Biochemist: The target is a Formin 2 domain-containing protein from Cellulophaga.

Target sequence: MALRIDHINNFMEVKGNLNSQNMKALKSHIDYYLKGNEKLILSLDNVNNIMYSSAKQLEQLYIKVAKNNKVLAIVGQENKQIASIMEMSNTSYIFSNDRV

Starting minibinder: QNPIYELRPASPNANVLVRVPSVTYLVGFITHLIEELEEEEEDTEEKQRRIAYYRRQRRYYRRVRARERRRRQ

Here is the predicted structure of the unmutated complex.
């Protein structure tokens, strides 16, 4: 499985590899949920790999959600498998310590 | 009991599985995906195949939802 998205209530866990193709699916799911909700917790704890372009797409989604006065709380800052890409793309600042 | 419903987006190169515990939510999400595809200006064979796939999945989950509603009365 290249990507799996497990969604319960206001929590989404992403597993596998994030690339530009499957980031579209994740974005669509987040957009749909936040149409009717104020906050979503997105966990990247179990992501095995993220492409640079996907990290930038995620950052743009984070910014868009904040501009719409909603909360996308992204967790997974301690995931070493994605840390260097997130640092290289200057997107690590989007991580939150709020896991609930 | 919280059943899990699965959707594979109609993108053969994406290889994505979405798992949710509500069939009502999933039907709405599939409708959202169809709407996103319909908003694309280009009318390609791939676009039409993806829309057809999502319509079949939505039809299936609408039947699942109807069966679950009958069992709960």
């Amino acid at each position: 499985m290249a990507l799996r998205i497990d969604h319960i209530n206001n929590f989404m866990e992403v597993k596998g590899n994030l690339n530009s193709q499957n980031m579209k699916a994740l974005k669509s799911h987040i957009d749909y949920y936040l149409k009717g909700n104020e906050k979503l917790i997105l966990s990247l704890d179990n992501v095995n790999n993220i492409m640079y372009s996907s990290a930038k797409q995620l950052e743009q989604l984070y910014i868009k959600v904040a501009k719409n006065n909603k909360v996308l709380a992204i967790v997974g800052q301690e995931n070493k498998q994605i840390a260097s890409i997130m640092e290289m793309s200057n997107t690590s600042y989007i991580f939150s310590n709020d896991r609930v | 009991q919280n059943p899990i419903y699965e959707l594979r987006p109609a993108s053969p190169n994406a290889n994505v599985l979405v798992r949710v515990p509500s069939v009502t939510y999933l039907v709405g999400f599939i409708t959202h995906l169809i709407e996103e595809l319909e908003e694309e200006e280009e009318d390609t064979e791939e676009k039409q195949r993806r829309i057809a796939y999502y319509r079949r999945q939505r039809r299936y989950y609408r039947r699942v939802r109807a069966r679950e509603r009958r069992r709960r009365q």

Structural biologist: Every structure here, and every gain, loss or tie, is a computational estimate rather than a measurement.

Biochemist: Does Y25N, in the binder's helix, make binding tighter or looser?

Structural biologist: Far looser, by prediction. Tyr25 packs against the target's His7, His29, Tyr32 and Tyr33 and hydrogen-bonds to His29. With asparagine, no reliable complex emerges, probably because a short amide cannot fill this aromatic site.

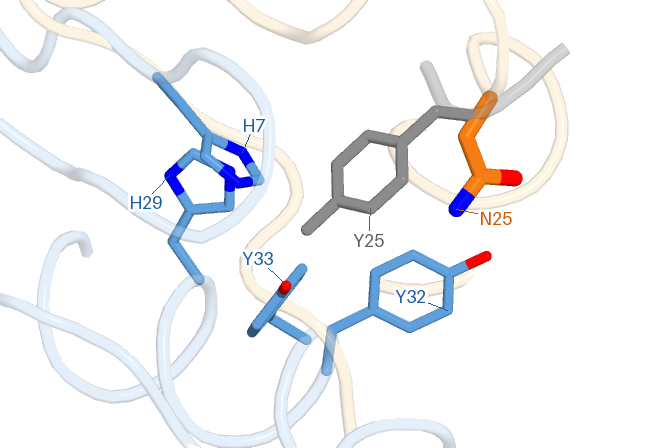
Y25N overlaid on the earlier pose, with the old side chain gray, the new orange, and target His7, His29, Tyr32 and Tyr33 blue. In every panel, a dashed line is a polar contact in that particular model; some don't hold up in repeat predictions, and the text doesn't count them.

Biochemist: Does F29G, one turn along, give a better or worse binder?

Structural biologist: A much worse one, as modelled. Phe29 rests on the target's Ser28, His29 and Tyr32, while the glycine variant finds no convincing placement. Glycine removes that surface and may also weaken the helix.

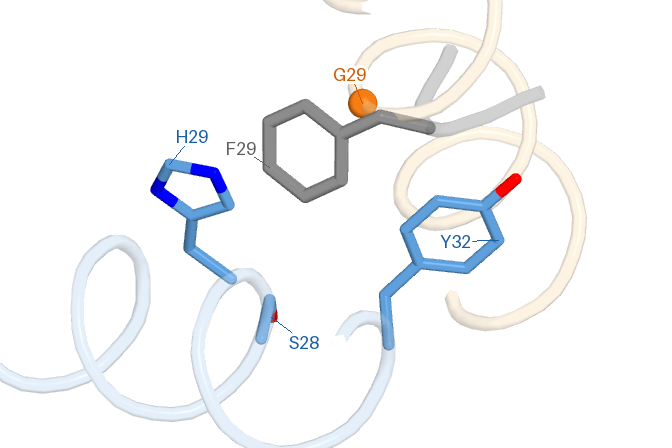
F29G overlaid on the earlier pose, beside target Ser28, His29 and Tyr32.

Biochemist: With P21S, in the loop after the binder's second strand, is the complex more or less stable?

Structural biologist: More stable, by prediction, so this becomes the reference. Proline leans on the target's Ile8, whereas serine makes a backbone hydrogen bond with target His7. Serine has the backbone NH that proline lacks, which may extend the strand pairing.

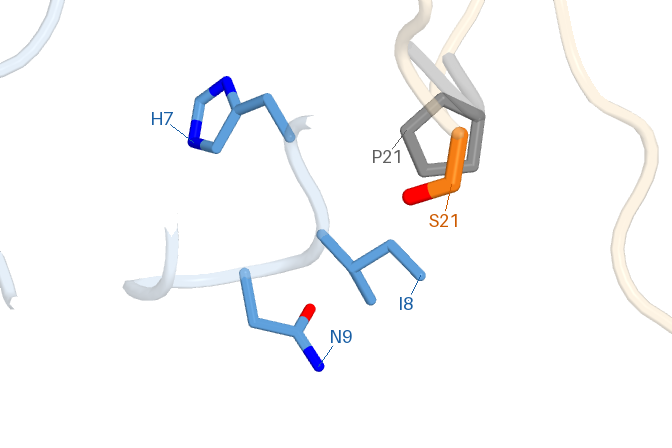
P21S near target His7, Ile8 and Asn9.

Biochemist: Does binding suffer with E6W and V20S, in the binder's first and second strands?

Structural biologist: Yes, predicted binding suffers badly. Glu6 has no lasting target contact and Val20 only grazes the target's His7 and His29, yet the variant has no dependable pose. Losing a strand-favoring valine may matter, but the substitutions cannot be separated.

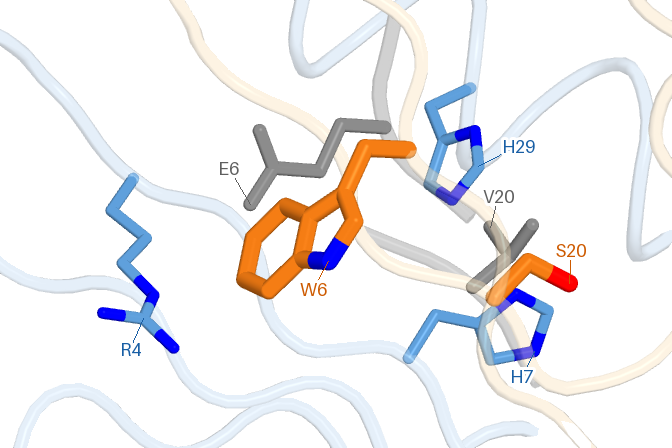
E6W and V20S with target Arg4, His7 and His29.

Biochemist: True or false: N15G, in the second strand, outperforms the reference.

Structural biologist: False, it is expected to underperform. Asn15 packs on the target's Met1 and Ala2 and pairs its backbone with Ala2 and Leu3. Glycine keeps only faint contact, suggesting that its flexibility frays the pairing.

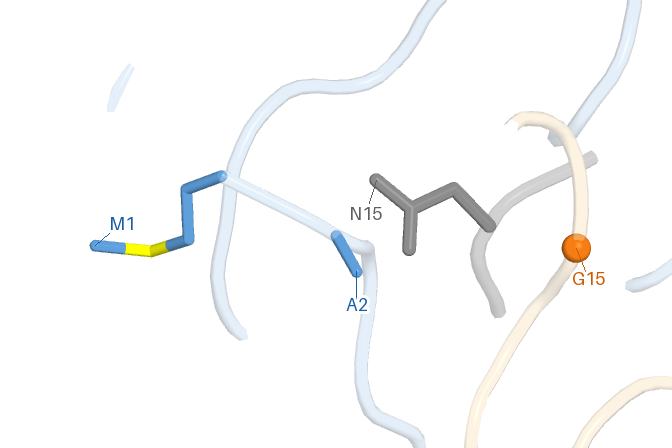
N15G beside target Met1 and Ala2.

Biochemist: Could E6W with the helix substitution H32Y cost the binder some grip?

Structural biologist: Yes, the modelled grip loosens. Trp6 reaches the target's Arg4, which binder Leu17 stops touching. Binder Tyr32 packs against target Ser28, Tyr32 and Lys35, but lacks histidine's hydrogen bonds to Lys35 and the Ser28 backbone. The added packing apparently does not compensate.

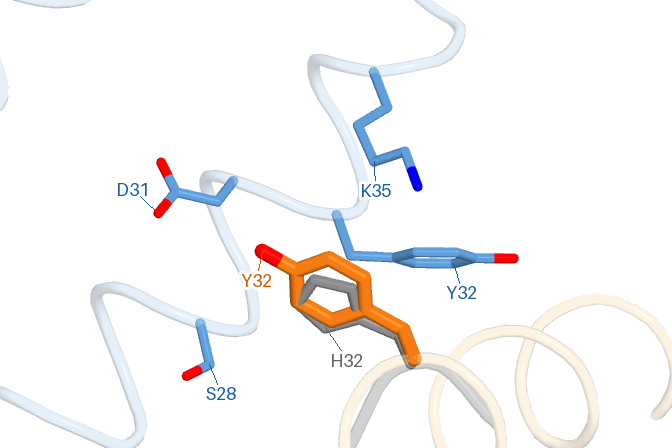
H32Y among target Ser28, Asp31, Tyr32 and Lys35.

Biochemist: Is binding tighter or looser with L17F in the second strand and E36L in the helix?

Structural biologist: Much looser, by prediction. Phe17 preserves leucine's backbone pairing with the target's Leu3 and Ile5, while shifting its packing from Met1 to Ala2. Leu36 cannot make glutamate's hydrogen bond to target Ser28, and binder His32 loses its hydrogen bonds too. Either substitution could be responsible.

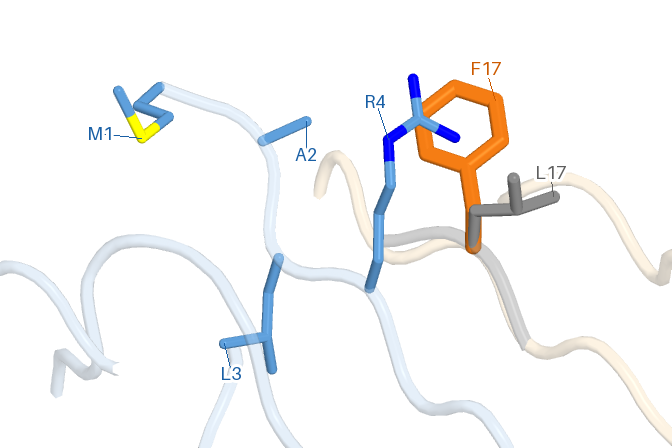
L17F beside target Met1, Ala2, Leu3 and Arg4.

Biochemist: Is the binder better or worse with A14N, in the loop before the second strand?

Structural biologist: Worse, as computed. Alanine brushes the target's Gln21 and Asn22, and asparagine adds only a glancing touch on Ala25. Binder Phe29 slips off target Ser28, but the contacts offer no clear explanation.

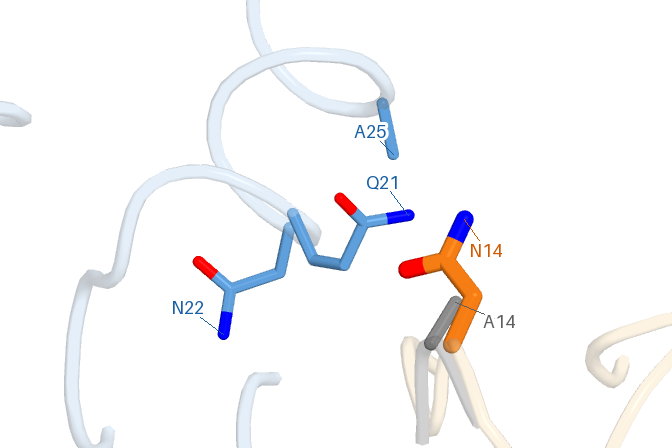
A14N near target Gln21, Asn22 and Ala25.

Biochemist: Does L17S leave the complex more or less stable?

Structural biologist: Less stable, the prediction says. Serine retains the backbone bonds to the target's Leu3 and Ile5 but gives up leucine's packing on Met1 and Arg4. Pairing alone seems insufficient without a side chain covering their nonpolar portions.

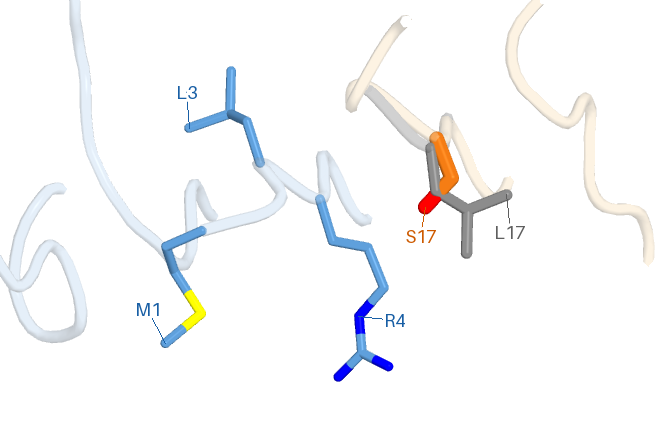
L17S beside target Met1, Leu3 and Arg4.

Biochemist: Does binding suffer with E36D?

Structural biologist: Yes, predicted binding suffers. Glu36 hydrogen-bonds to the target's Ser28, despite the like charge of target Asp31 nearby. Aspartate, one carbon shorter, presumably cannot reach, and binder His32 also loses its bond to the Ser28 backbone.

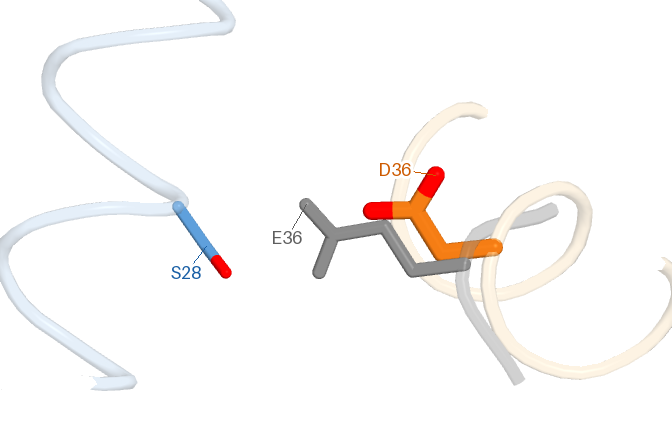
E36D near target Ser28.

Biochemist: True or false: V20N with G28I, in the helix, beats the reference.

Structural biologist: False, it is predicted to fall far behind. Val20 skims the target's His7 and His29, and Gly28 skims target Tyr32. The variant has no trustworthy pose. A poorer strand residue or a crowded helix face could each explain that.

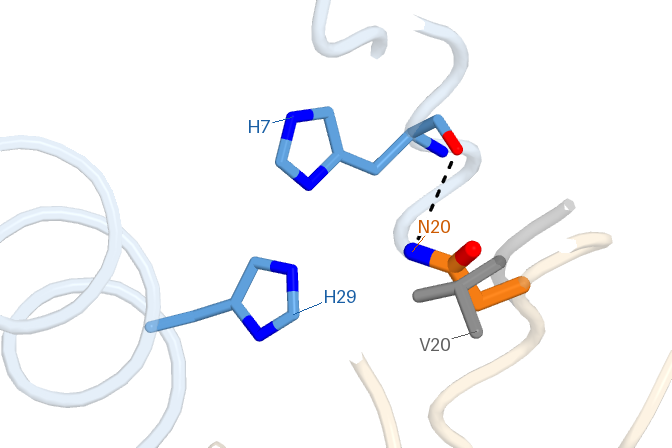
V20N near target His7 and His29.

Biochemist: Could N15G with V20I weaken the grip?

Structural biologist: Yes, the computed grip weakens. Gly15 again drops the backbone pairing. Ile20 sits more firmly than valine on the target's His29, but binder Tyr25 loses its packing there. Since N15G is unfavorable alone, isoleucine's own effect remains uncertain.

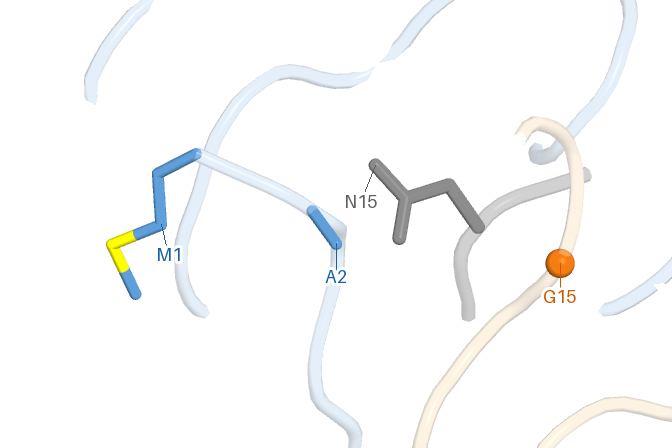
N15G, from the variant also carrying V20I, beside target Met1 and Ala2.

Biochemist: Does G28M alone bind tighter or looser?

Structural biologist: Far looser, as modelled. Like glycine, methionine hardly meets the target's Tyr32, while binder His32 and Glu36 lose their hydrogen bonds to the target helix. Bulk here may disturb how the helices sit together.

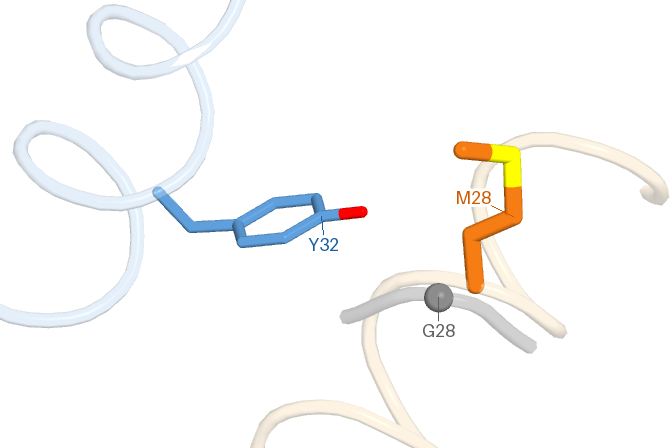
G28M near target Tyr32.

Biochemist: Do S21K and F29M make a better or worse binder?

Structural biologist: Neither, it is predicted to stay comparable, and the reference stands. Lys21 trades serine's backbone bond to the target's His7 for packing on Ile8. Met29 loses target Ser28 but still covers His29 and Tyr32, so a large nonaromatic side chain seems tolerable, at least in this combination.

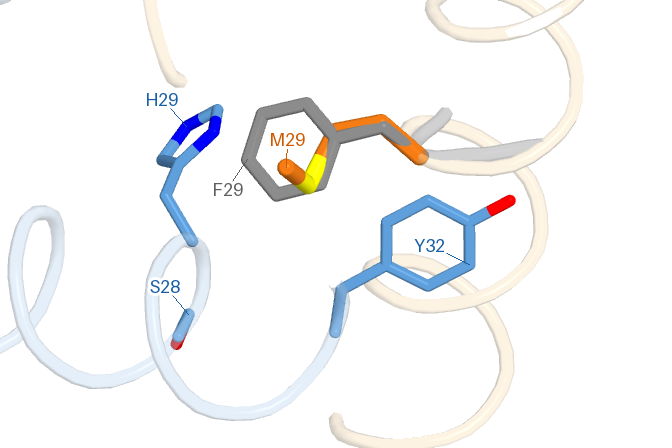
F29M against target Ser28, His29 and Tyr32.

Biochemist: With N15H and V18I, both in the second strand, is the complex more or less stable?

Structural biologist: More stable, by prediction, and both carry forward into the new reference. His15 keeps the backbone bond to the target's Leu3 but sheds asparagine's contacts with Met1 and Ala2. Ile18 packs on target Ile5 as valine does, and binder Ala14 settles against target Gln21. Better strand propensity or fuller hydrophobic packing may help, but neither substitution can take sole credit.

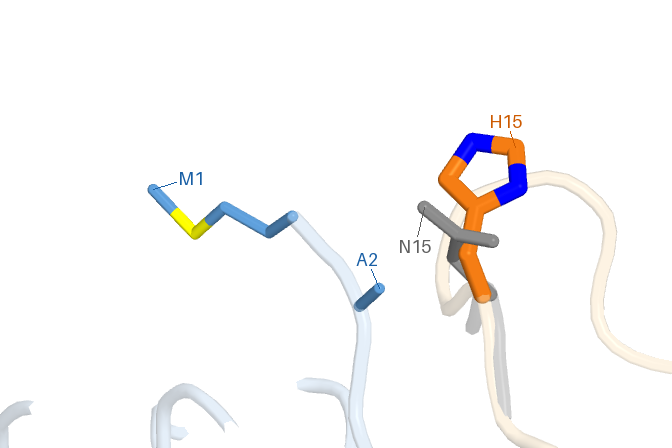
N15H beside target Met1 and Ala2.

Biochemist: Does binding suffer with H15G and H32Y?

Structural biologist: Yes, it is expected to. Gly15 loses the backbone bond to the target's Leu3. Binder Tyr32 adds packing on target Ser28 but forfeits histidine's hydrogen bond to Lys35. Both losses plausibly contribute.

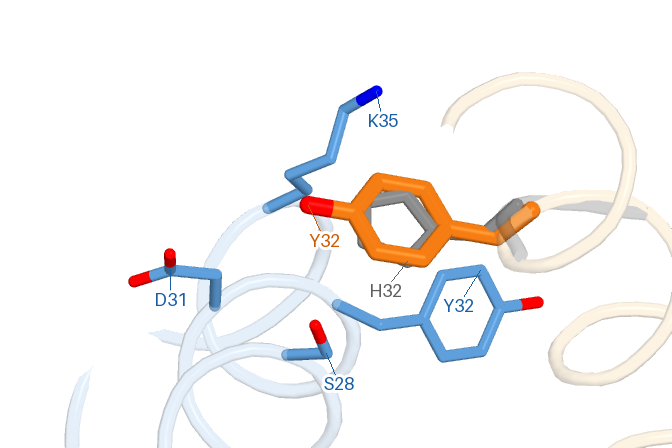
H32Y, from the variant also carrying H15G, among target Ser28, Asp31, Tyr32 and Lys35.

Biochemist: True or false: Y5T in the first strand, with A10Y in the following loop, outperforms the reference.

Structural biologist: False, it underperforms badly in the prediction. Neither position holds a steady target contact before or after, although binder Tyr25 loses its hydrogen bond to target His29. The contacts explain little, and the cause may lie in the binder's own fold.

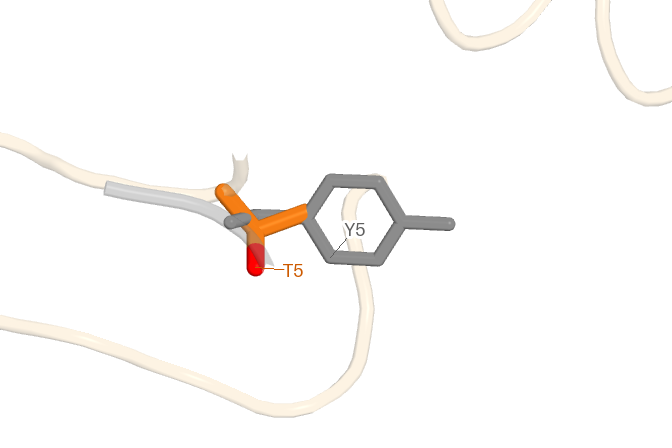
Y5T, with no target residue close enough to draw.

Biochemist: Could E6W and V20S cost the present reference some grip?

Structural biologist: Yes, the modelled grip loosens sharply. Trp6 lies on the target's Arg4, which binder Leu17 and Arg19 no longer pack against. Ser20 has less hold than valine on target His7, and binder Ser21 loses its backbone bond there. Together they appear to unsettle the paired strand.

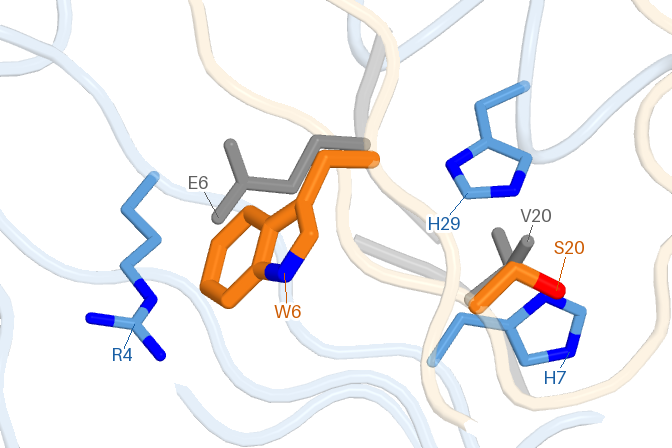
E6W and V20S with target Arg4, His7 and His29.

Biochemist: Is H15G alone a tighter or looser binder?

Structural biologist: Far looser, by prediction. The backbone bond to the target's Leu3 disappears, and neighboring binder Ala14 leaves target Gln21 and Asn22. Glycine again seems too flexible to hold this end of the strand.

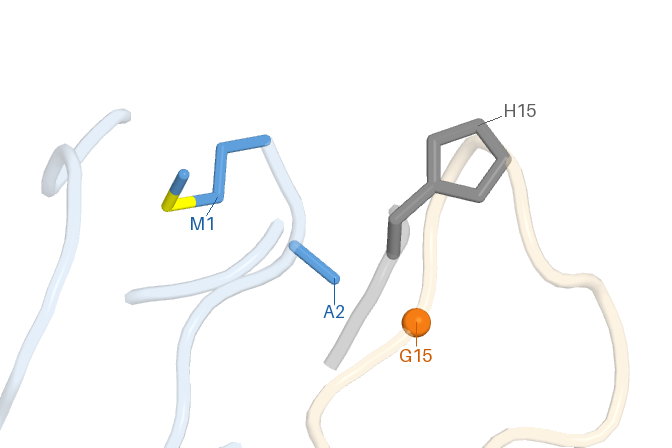
H15G beside target Met1 and Ala2.

Biochemist: Which design is best overall?

Structural biologist: The one carrying P21S, N15H and V18I, which has a confidently modelled interface and is predicted to bind better than the start.

Final sequence: QNPIYELRPASPNAHVLIRVSSVTYLVGFITHLIEELEEEEEDTEEKQRRIAYYRRQRRYYRRVRARERRRRQ

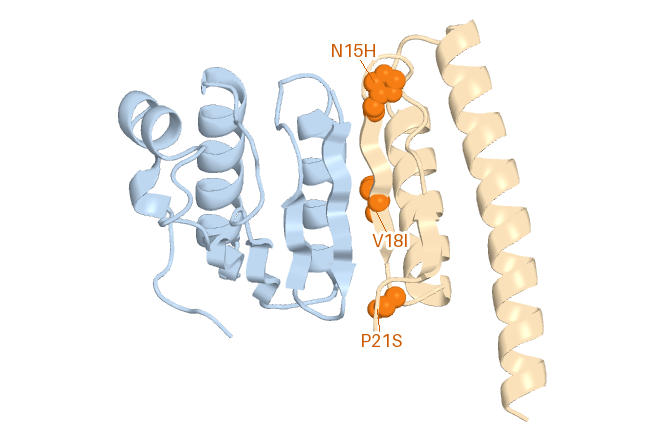
The final complex, with the target pale blue, the binder pale orange and the side chains changed from the start as orange spheres.

Biochemist: What does this target want from a binder?

Structural biologist: The predictions favor a strand paired with the target's Leu3, Ile5 and His7, through the backbones of binder His15, Leu17, Arg19 and Ser21. Along it, they favor hydrophobic side chains at binder positions 16, 17, 18 and 20, with small Ala14 just before it and Arg19 forming a salt bridge to target Asp6.

On the binder's helix, they favor an aromatic residue at 25 and a large hydrophobic one at 29, covering the target's His29 and Tyr32. Beyond these, binder His32 reaches target Lys35, and Glu36 is long enough to bond with target Ser28.

They disfavor glycine at binder positions 15 and 29, proline at 21, bulk at 28, and shortening the side chains at 17, 25 and 36. Tryptophan at 6, polar residues at 20, tyrosine at 32 and the Y5T and A10Y pair also look unpromising, though that evidence comes only from combined substitutions.